Client: Which surface does this nanobody cover on its target, a MerR family transcriptional regulator from Alphaproteobacteria?

Target sequence: MRIGELARETGISISRIRFYEARELLPQAPRTANGYRSYGAEAANALRFVDRAQRLGFSLAEIKGAIPAPNGSTPSLSAIVAALRQKDEEIDRLIQDATAKKQAIAALLEELRCAT

Starting nanobody: QVQLVESGGGPVEAGGSLRLSCAASGRTSSIFAMAWFRQAPGKEREFLSVLLNNPWWQSIADSVKGRFTMSRDPAKITVYLQMNGLKPEDTAVYYCAAARKYDGSDLVEPSDYDDWGQGTQVTVSS

Modelled complex:
């Protein structure tokens, strides 16, 4: 399929698809005799995986380490679930830190109010 | 209740290709994952490929990687198994299976699946 059809099928913009290609996060897409890149089902599946992981806050390095080499296997579902749980814990810590900062700011604003 | 119906099996010459289909009906909105298995005579069911209903993750068995590709209709009630470069050792009954919930498994064992099709015979002649 062409890049426009891949974008329609996955719901991922052409510019994002090209961004992931430039970073070697997708399987190689061979060119046809007419010069178009031909994407297969593996490209669509890899694209969905990469885009989902990036939107959840995984770094490109983390995602690149999870993409199978041409002769490698896909990470197990349990390994992916473990990585998601670890990311969830990281987000919990970020929420706690942000809450603490909001409380510290509120306390300083109250000190300024009372100093009047 | 999910009903699964495989089709597209039959005889094929070695080196040939087949595309299997599995149509799901019933409570298809409850499907978490769909998979292909095969069973050769006298053997246990062998995992081939799995796709989540939201297809952000897929796995395929090493024994068929590069030859077999699992895909799905965007309408989400039909999955396909494209089989290329078929060999006599691929002769088996091919089964479609569905899991209705994630239970912590890797979805590679027959016991991970709740609903099964009747199977479609693939026979590869030399």
């Amino acid at each position: 399929m062409r890049i426009g059809e891949l974008a329609r099928e996955t719901g991922i913009s052409i510019s994002r698809i090209r961004f992931y290609e430039a970073r070697e996060l997708l399987p190689q897409a061979p060119r046809t005799a007419n010069g178009y890149r031909s994407y297969g089902a593996e490209a669509a599946n890899a694209l969905r995986f990469v885009d989902r992981a990036q939107r959840l806050g995984f770094s490109l390095a983390e995602i690149k380490g999870a993409i199978p080499a041409p002769n490698g296997s896909t990470p197990s579902l349990s390994a992916i679930v473990a990585a998601l749980r670890q990311k969830d814990e990281e987000i919990d810590r970020l929420i706690q830190d942000a809450t603490a900062k909001k409380q510290a700011i509120a306390a300083l604003l109250e000190e300024l109010r009372c100093a009047t | 209740q999910v009903q699964l119906v495989e089709s597209g099996g039959g005889p094929v010459e070695a080196g040939g290709s087949l595309r299997l289909s599995c149509a799901a009906s019933g409570r298809t909105s409850s499907i978490f994952a769909m998979a292909w298995f095969r069973q050769a005579p006298g053997k246990e069911r062998e995992f081939l490929s799995v796709l989540l209903n939201n297809p952000w993750w897929q796995s395929i068995a090493d024994s068929v990687k590069g030859r077999f590709t699992m895909s799905r209709d965007p309408a989400k009630i039909t999955v396909y198994l494209q089989m290329n470069g078929l060999k006599p050792e691929d002769t088996a009954v091919y089964y479609c299976a569905a899991a209705r919930k994630y239970d912590g498994s890797d979805l590679v064992e027959p016991s991970d699946y709740d609903d099964w099709g009747q199977g479609t015979q693939v026979t590869v002649s030399s």

Consultant: It covers a helical surface bearing the target's N45, R52, L77, S78, I80 and V81, plus the loop around G72 and P75. Numbering runs sequentially along each chain, without an antibody scheme. All structures and outcomes here are computed, not measured.

Client: The binder's D106, in CDR3, hydrogen-bonds to the side chain and backbone of the target's S78. What does D106T do?

Consultant: It is predicted to weaken binding sharply, and no reliable pose emerges. Threonine is shorter and uncharged, so it probably cannot replace the carboxylate's hydrogen bonds.

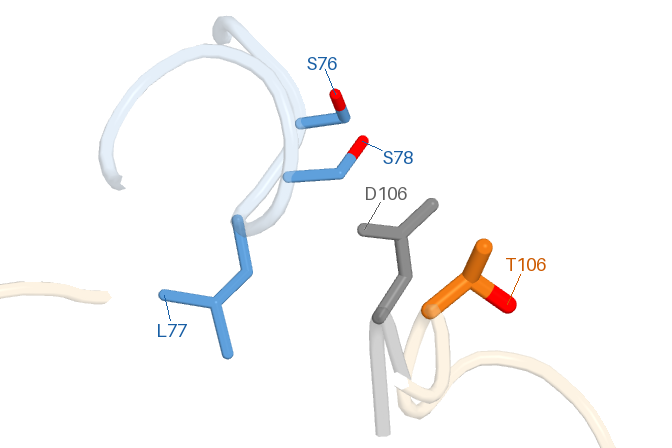
D106T beside S76, L77 and S78, with the old side chain gray, the new one orange and target residues blue. The close-ups each come from a single predicted structure, whose polar contacts are dashed; the discussion ignores those that don't recur across predictions.

Client: P55, in CDR2, only grazes the target's R48. What about P55A?

Consultant: Predicted affinity holds steady. Alanine brushes the target's N45 and R48, and the binder's W57 gains contact with F49. Proline's rigidity seems dispensable, but a methyl group adds little.

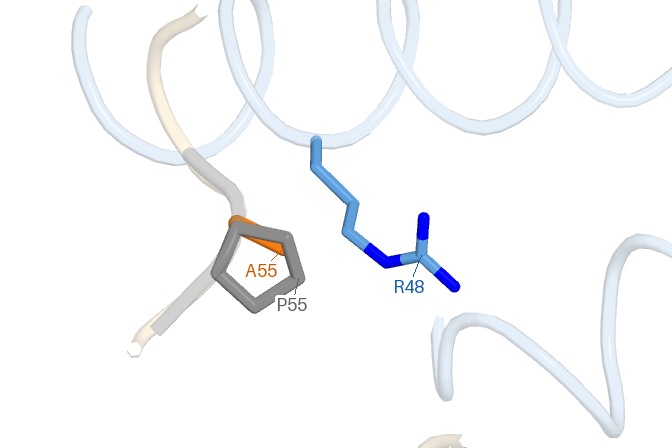
P55A near the target's R48.

Client: And P55F, replacing that same lightly touching proline?

Consultant: Predicted affinity rises sharply, making this the best design so far. Phenylalanine nestles against the target's F49, R52, A53, L56, I80 and L84, while the binder's W56 moves from R52 and I80 to R48. The ring likely fills a largely hydrophobic pocket that proline and alanine leave open.

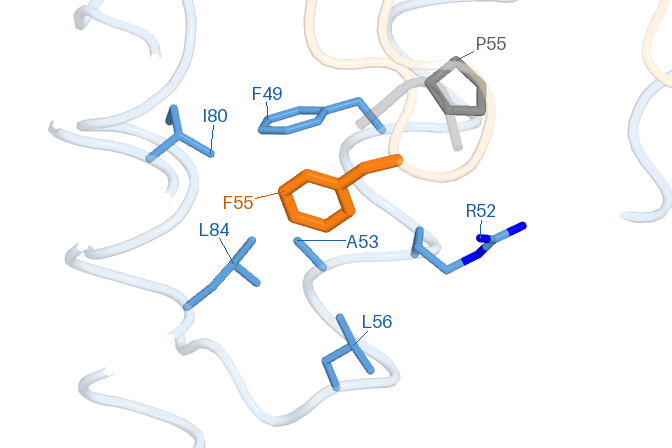
P55F among the target's F49, R52, A53, L56, I80 and L84, with the old binder overlaid on the new pose.

Client: With F55 in place, W57 in CDR2 rests on the target's F49, T74, L77 and I80. How does W57Y fare?

Consultant: It is predicted to weaken binding greatly. Tyrosine hydrogen-bonds to the target's backbone at P75 and L77, but both it and the binder's F55 lose contact with F49. Tryptophan's broader ring probably supports packing that those bonds cannot make up for.

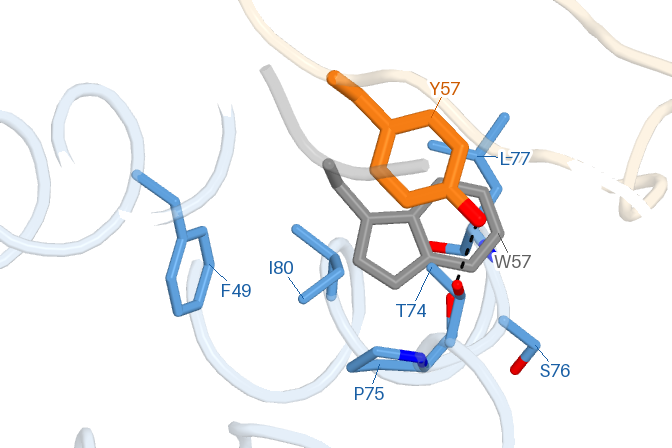
W57Y with the target's F49, T74, P75, S76, L77 and I80.

Client: What if F55K puts lysine where phenylalanine fills the pocket?

Consultant: Predicted affinity falls steeply. The pocket contacts vanish and lysine lies near the target's R48, also positive. Lost burial and charge repulsion probably both contribute.

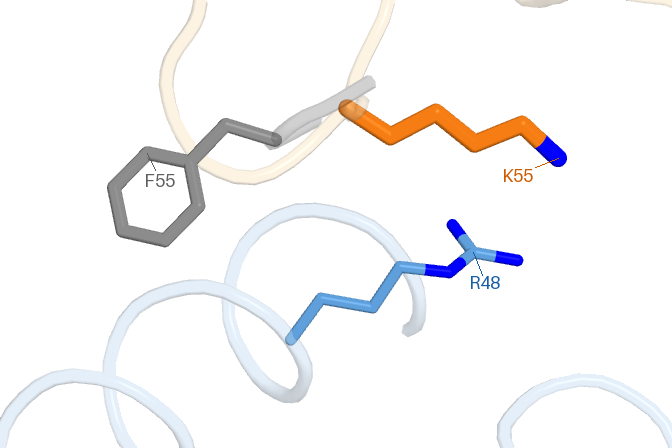
F55K near the target's R48, with the old binder overlaid on the new pose.

Client: Y102, in CDR3, leans on the target's L77 and V81. What happens with Y102F?

Consultant: Predicted binding is essentially unchanged. Phenylalanine keeps both contacts, suggesting that the hydroxyl matters little. The candidate is not carried forward.

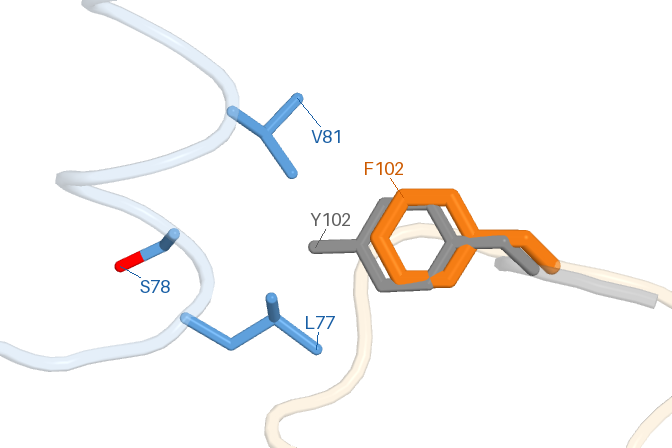
Y102F beside the target's L77, S78 and V81.

Client: Suppose W57Y, D106Y and L107F come together. W57 lies against the target's F49, T74, L77 and I80, D106 bonds to the backbone of L77 and S78, and L107 in CDR3 rests on L77.

Consultant: Predicted affinity drops greatly, with no dependable placement for the binder. W57Y is already costly alone, and removing the carboxylate may compound that, but the individual shares are unclear.

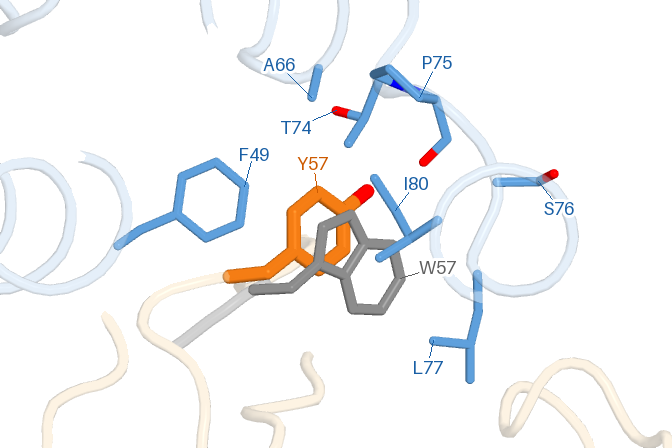
W57Y overlaid on the earlier pose, near target residues including F49, L77 and I80.

Client: What about L107S alone, again changing the leucine against the target's L77?

Consultant: This is predicted to strengthen binding and becomes the best design so far. Serine hardly reaches L77, but the binder's F32 now meets it, and W57 gains packing and a backbone hydrogen bond at the target's A66. Hydrogen bonds to the target's E42 and N45 disappear. The smaller side chain may let neighboring loops settle differently.

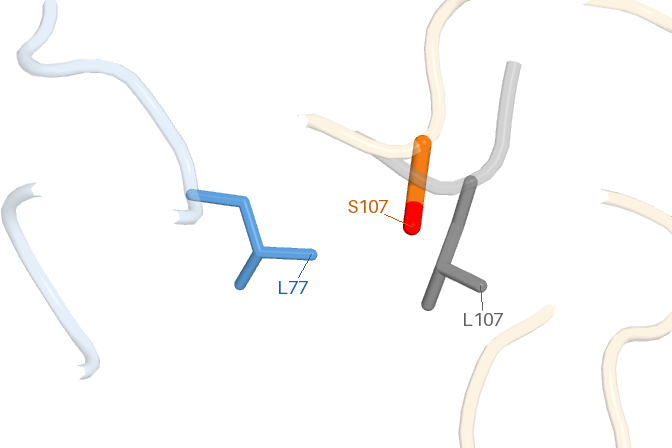
L107S beside the target's L77.

Client: From there, what does D103S do? That CDR3 aspartate has no lasting target contact.

Consultant: Predicted affinity stays level. Serine makes no lasting contact either, so the position probably contributes little directly.

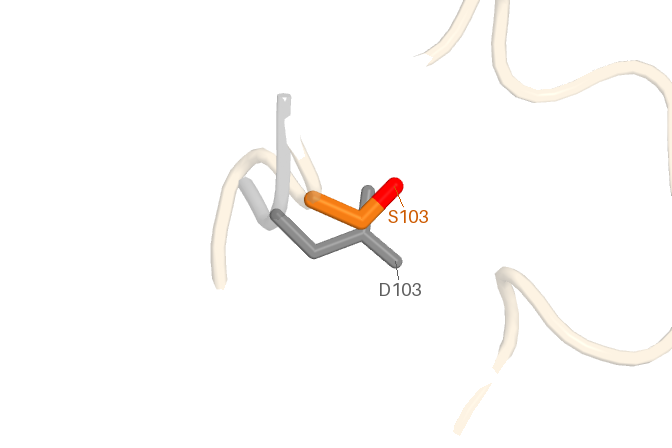
D103S, with no target residue close enough to draw.

Client: Q58, in CDR2, now just skims the target's A66, P68 and T74. And Q58Y?

Consultant: There is no appreciable change in predicted binding. Tyrosine settles on the target's P68, but the binder's framework loses contacts with E42, R48 and A69, perhaps offsetting the gain. Glutamine stays for now.

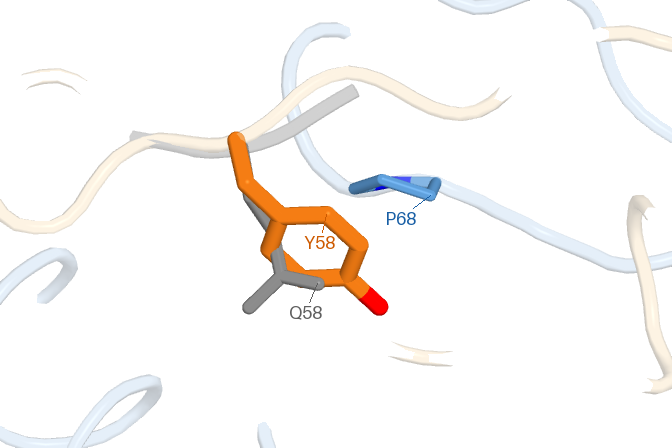
Q58Y beside the target's P68.

Client: Consider S105T, D106Y and S107Q together in CDR3. S105 brushes the target's L77 and S78, D106 hydrogen-bonds to S78, and S107 grazes L77.

Consultant: The combination is predicted to weaken binding. Tyrosine reaches the target's V81, but the S78 bonds go, and neither T105 nor Q107 holds a contact. Losing aspartate is a plausible cause, given D106T, though this candidate does not isolate it.

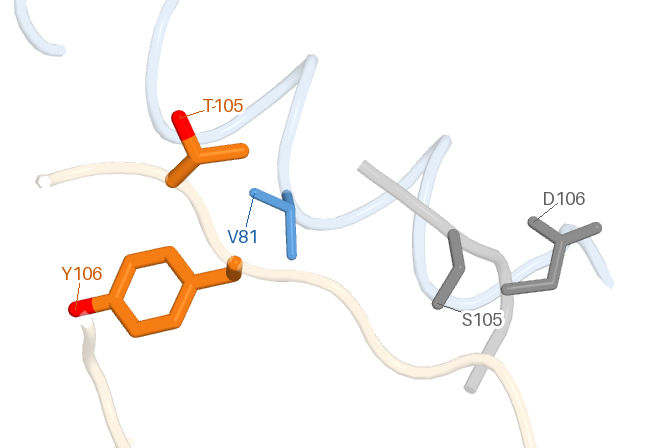
D106Y and S105T with the target's V81, the old binder overlaid on the new pose.

Client: V108, also in CDR3, makes no consistent target contact. Does V108T matter?

Consultant: Predicted affinity is about the same. Threonine also stays off the target, which likely explains why this similarly shaped, more polar residue is tolerated.

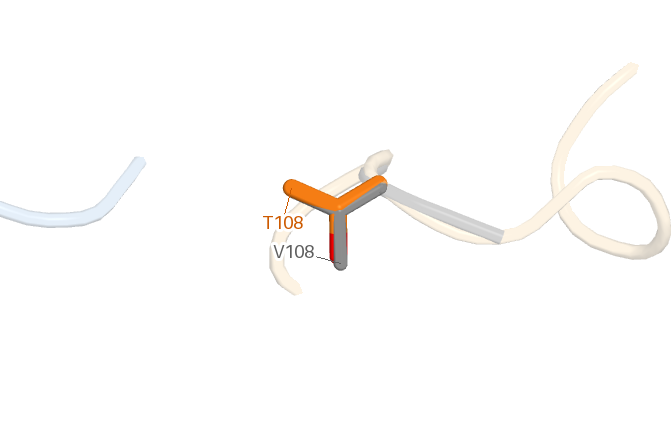
V108T, with no target residue near enough to show.

Client: The binder's L52, in CDR2, sits against the target's L77. How about L52N?

Consultant: Predicted affinity falls drastically, and no trustworthy pose remains. A polar amide probably suits this leucine-to-leucine contact poorly, and it may also unsettle the loop.

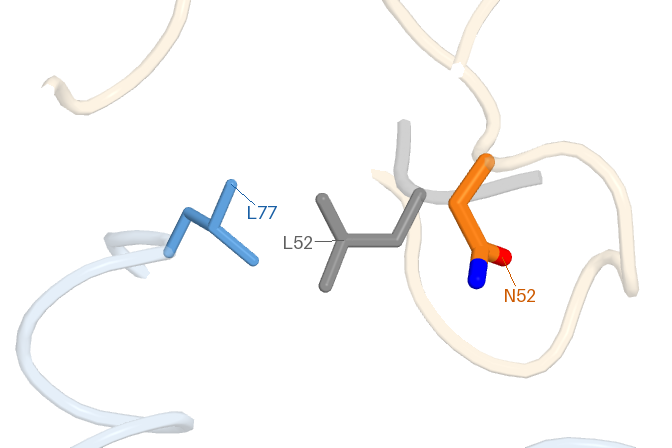
L52N beside the target's L77.

Client: What does S105R do, where serine lightly touches the target's L77 and S78?

Consultant: It leaves predicted binding much as it was. Arginine merely skims L77, so its charge apparently finds no partner.

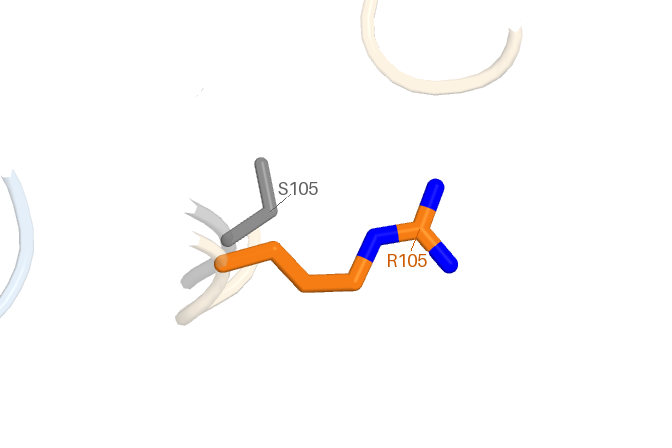
S105R, with no target residue within drawing range.

Client: F32, in CDR1, presses on the target's L77. What follows from F32D?

Consultant: It is predicted to weaken binding severely. Aspartate holds no target contact, and the binder's W56 and W57 lose their packing on N45 and A66, respectively. A charge probably fits badly in the hydrophobic cluster around L77.

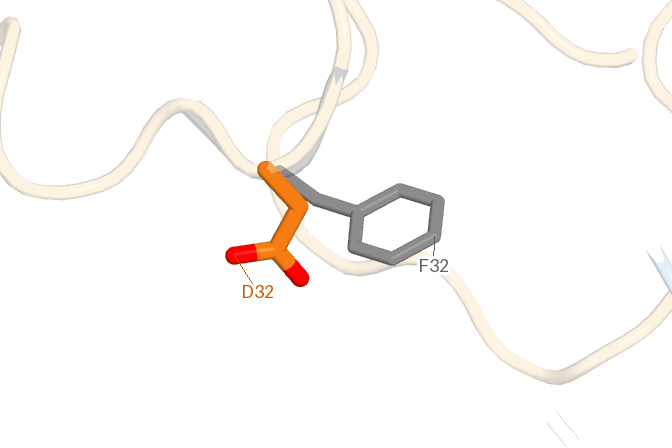
F32D with the old binder overlaid on the new pose and no target residue close enough to draw.

Client: Take N53L, Q58Y and S105D together. N53 in CDR2 has no stable target contact, Q58 skims the target's A66, P68 and T74, and S105 brushes L77 and S78.

Consultant: Predicted affinity rises, so all three pass into the best design so far. Y58 lies on the target's P68, L53 stays off the target, and D105 only grazes L77 and S78. The binder's S71 gains contact with N45, while F32 loses L77. Q58Y alone is neutral, and these contacts do not clearly explain the gain.

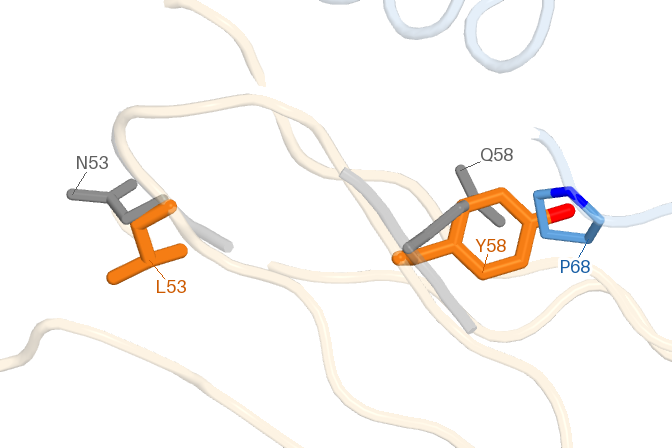
Q58Y and N53L with the target's P68.

Client: What about F55P, Y58Q and S107G together? F55 occupies the target's pocket, Y58 rests on P68, and S107 grazes L77.

Consultant: Predicted affinity falls sharply. The pose shifts: proline only brushes the target's R48, glutamine hydrogen-bonds to N45, and glycine holds no contact. Emptying the pocket is the likeliest cause, given P55F, although the mutations are not separated here.

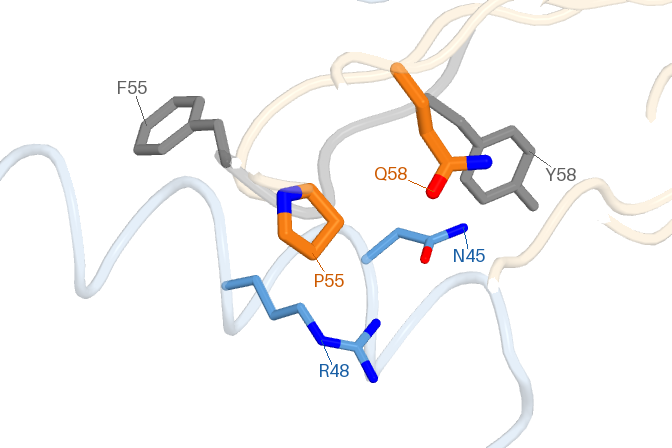
F55P and Y58Q near the target's N45 and R48, with the old binder overlaid on the new pose.

Client: Which design comes out best overall?

Consultant: The one carrying N53L, P55F, Q58Y, S105D and L107S. It is predicted to bind far more strongly than the start, with a confidently modelled interface.

Final sequence: QVQLVESGGGPVEAGGSLRLSCAASGRTSSIFAMAWFRQAPGKEREFLSVLLLNFWWYSIADSVKGRFTMSRDPAKITVYLQMNGLKPEDTAVYYCAAARKYDGDDSVEPSDYDDWGQGTQVTVSS

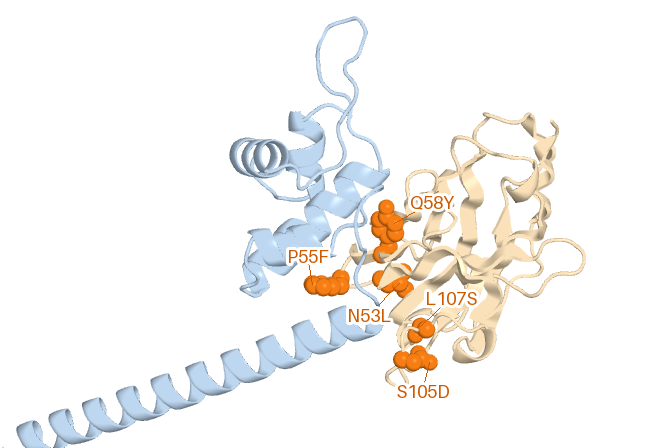
The final complex, with the target pale blue, the binder pale orange and side chains that differ from the start as orange spheres.

Client: So what does this target want from a binder?

Consultant: The predictions favor phenylalanine at binder position 55, filling the pocket lined by the target's F49, A53, L56, I80 and L84, with tryptophan at 57 bridging F49, A66, L77 and I80. Around the target's L77, they favor hydrophobic residues: leucine at 52, phenylalanine at 32 and either aromatic ring tried at 102. Aspartate at 106 supplies hydrogen bonds to the target's S76 and S78, and serine is preferred to leucine at 107. Positions 103, 105 and 108 appear tolerant. The predictions argue against lysine or a small residue at 55, a smaller ring at 57, polar replacements at 32 or 52, and giving up the carboxylate at 106.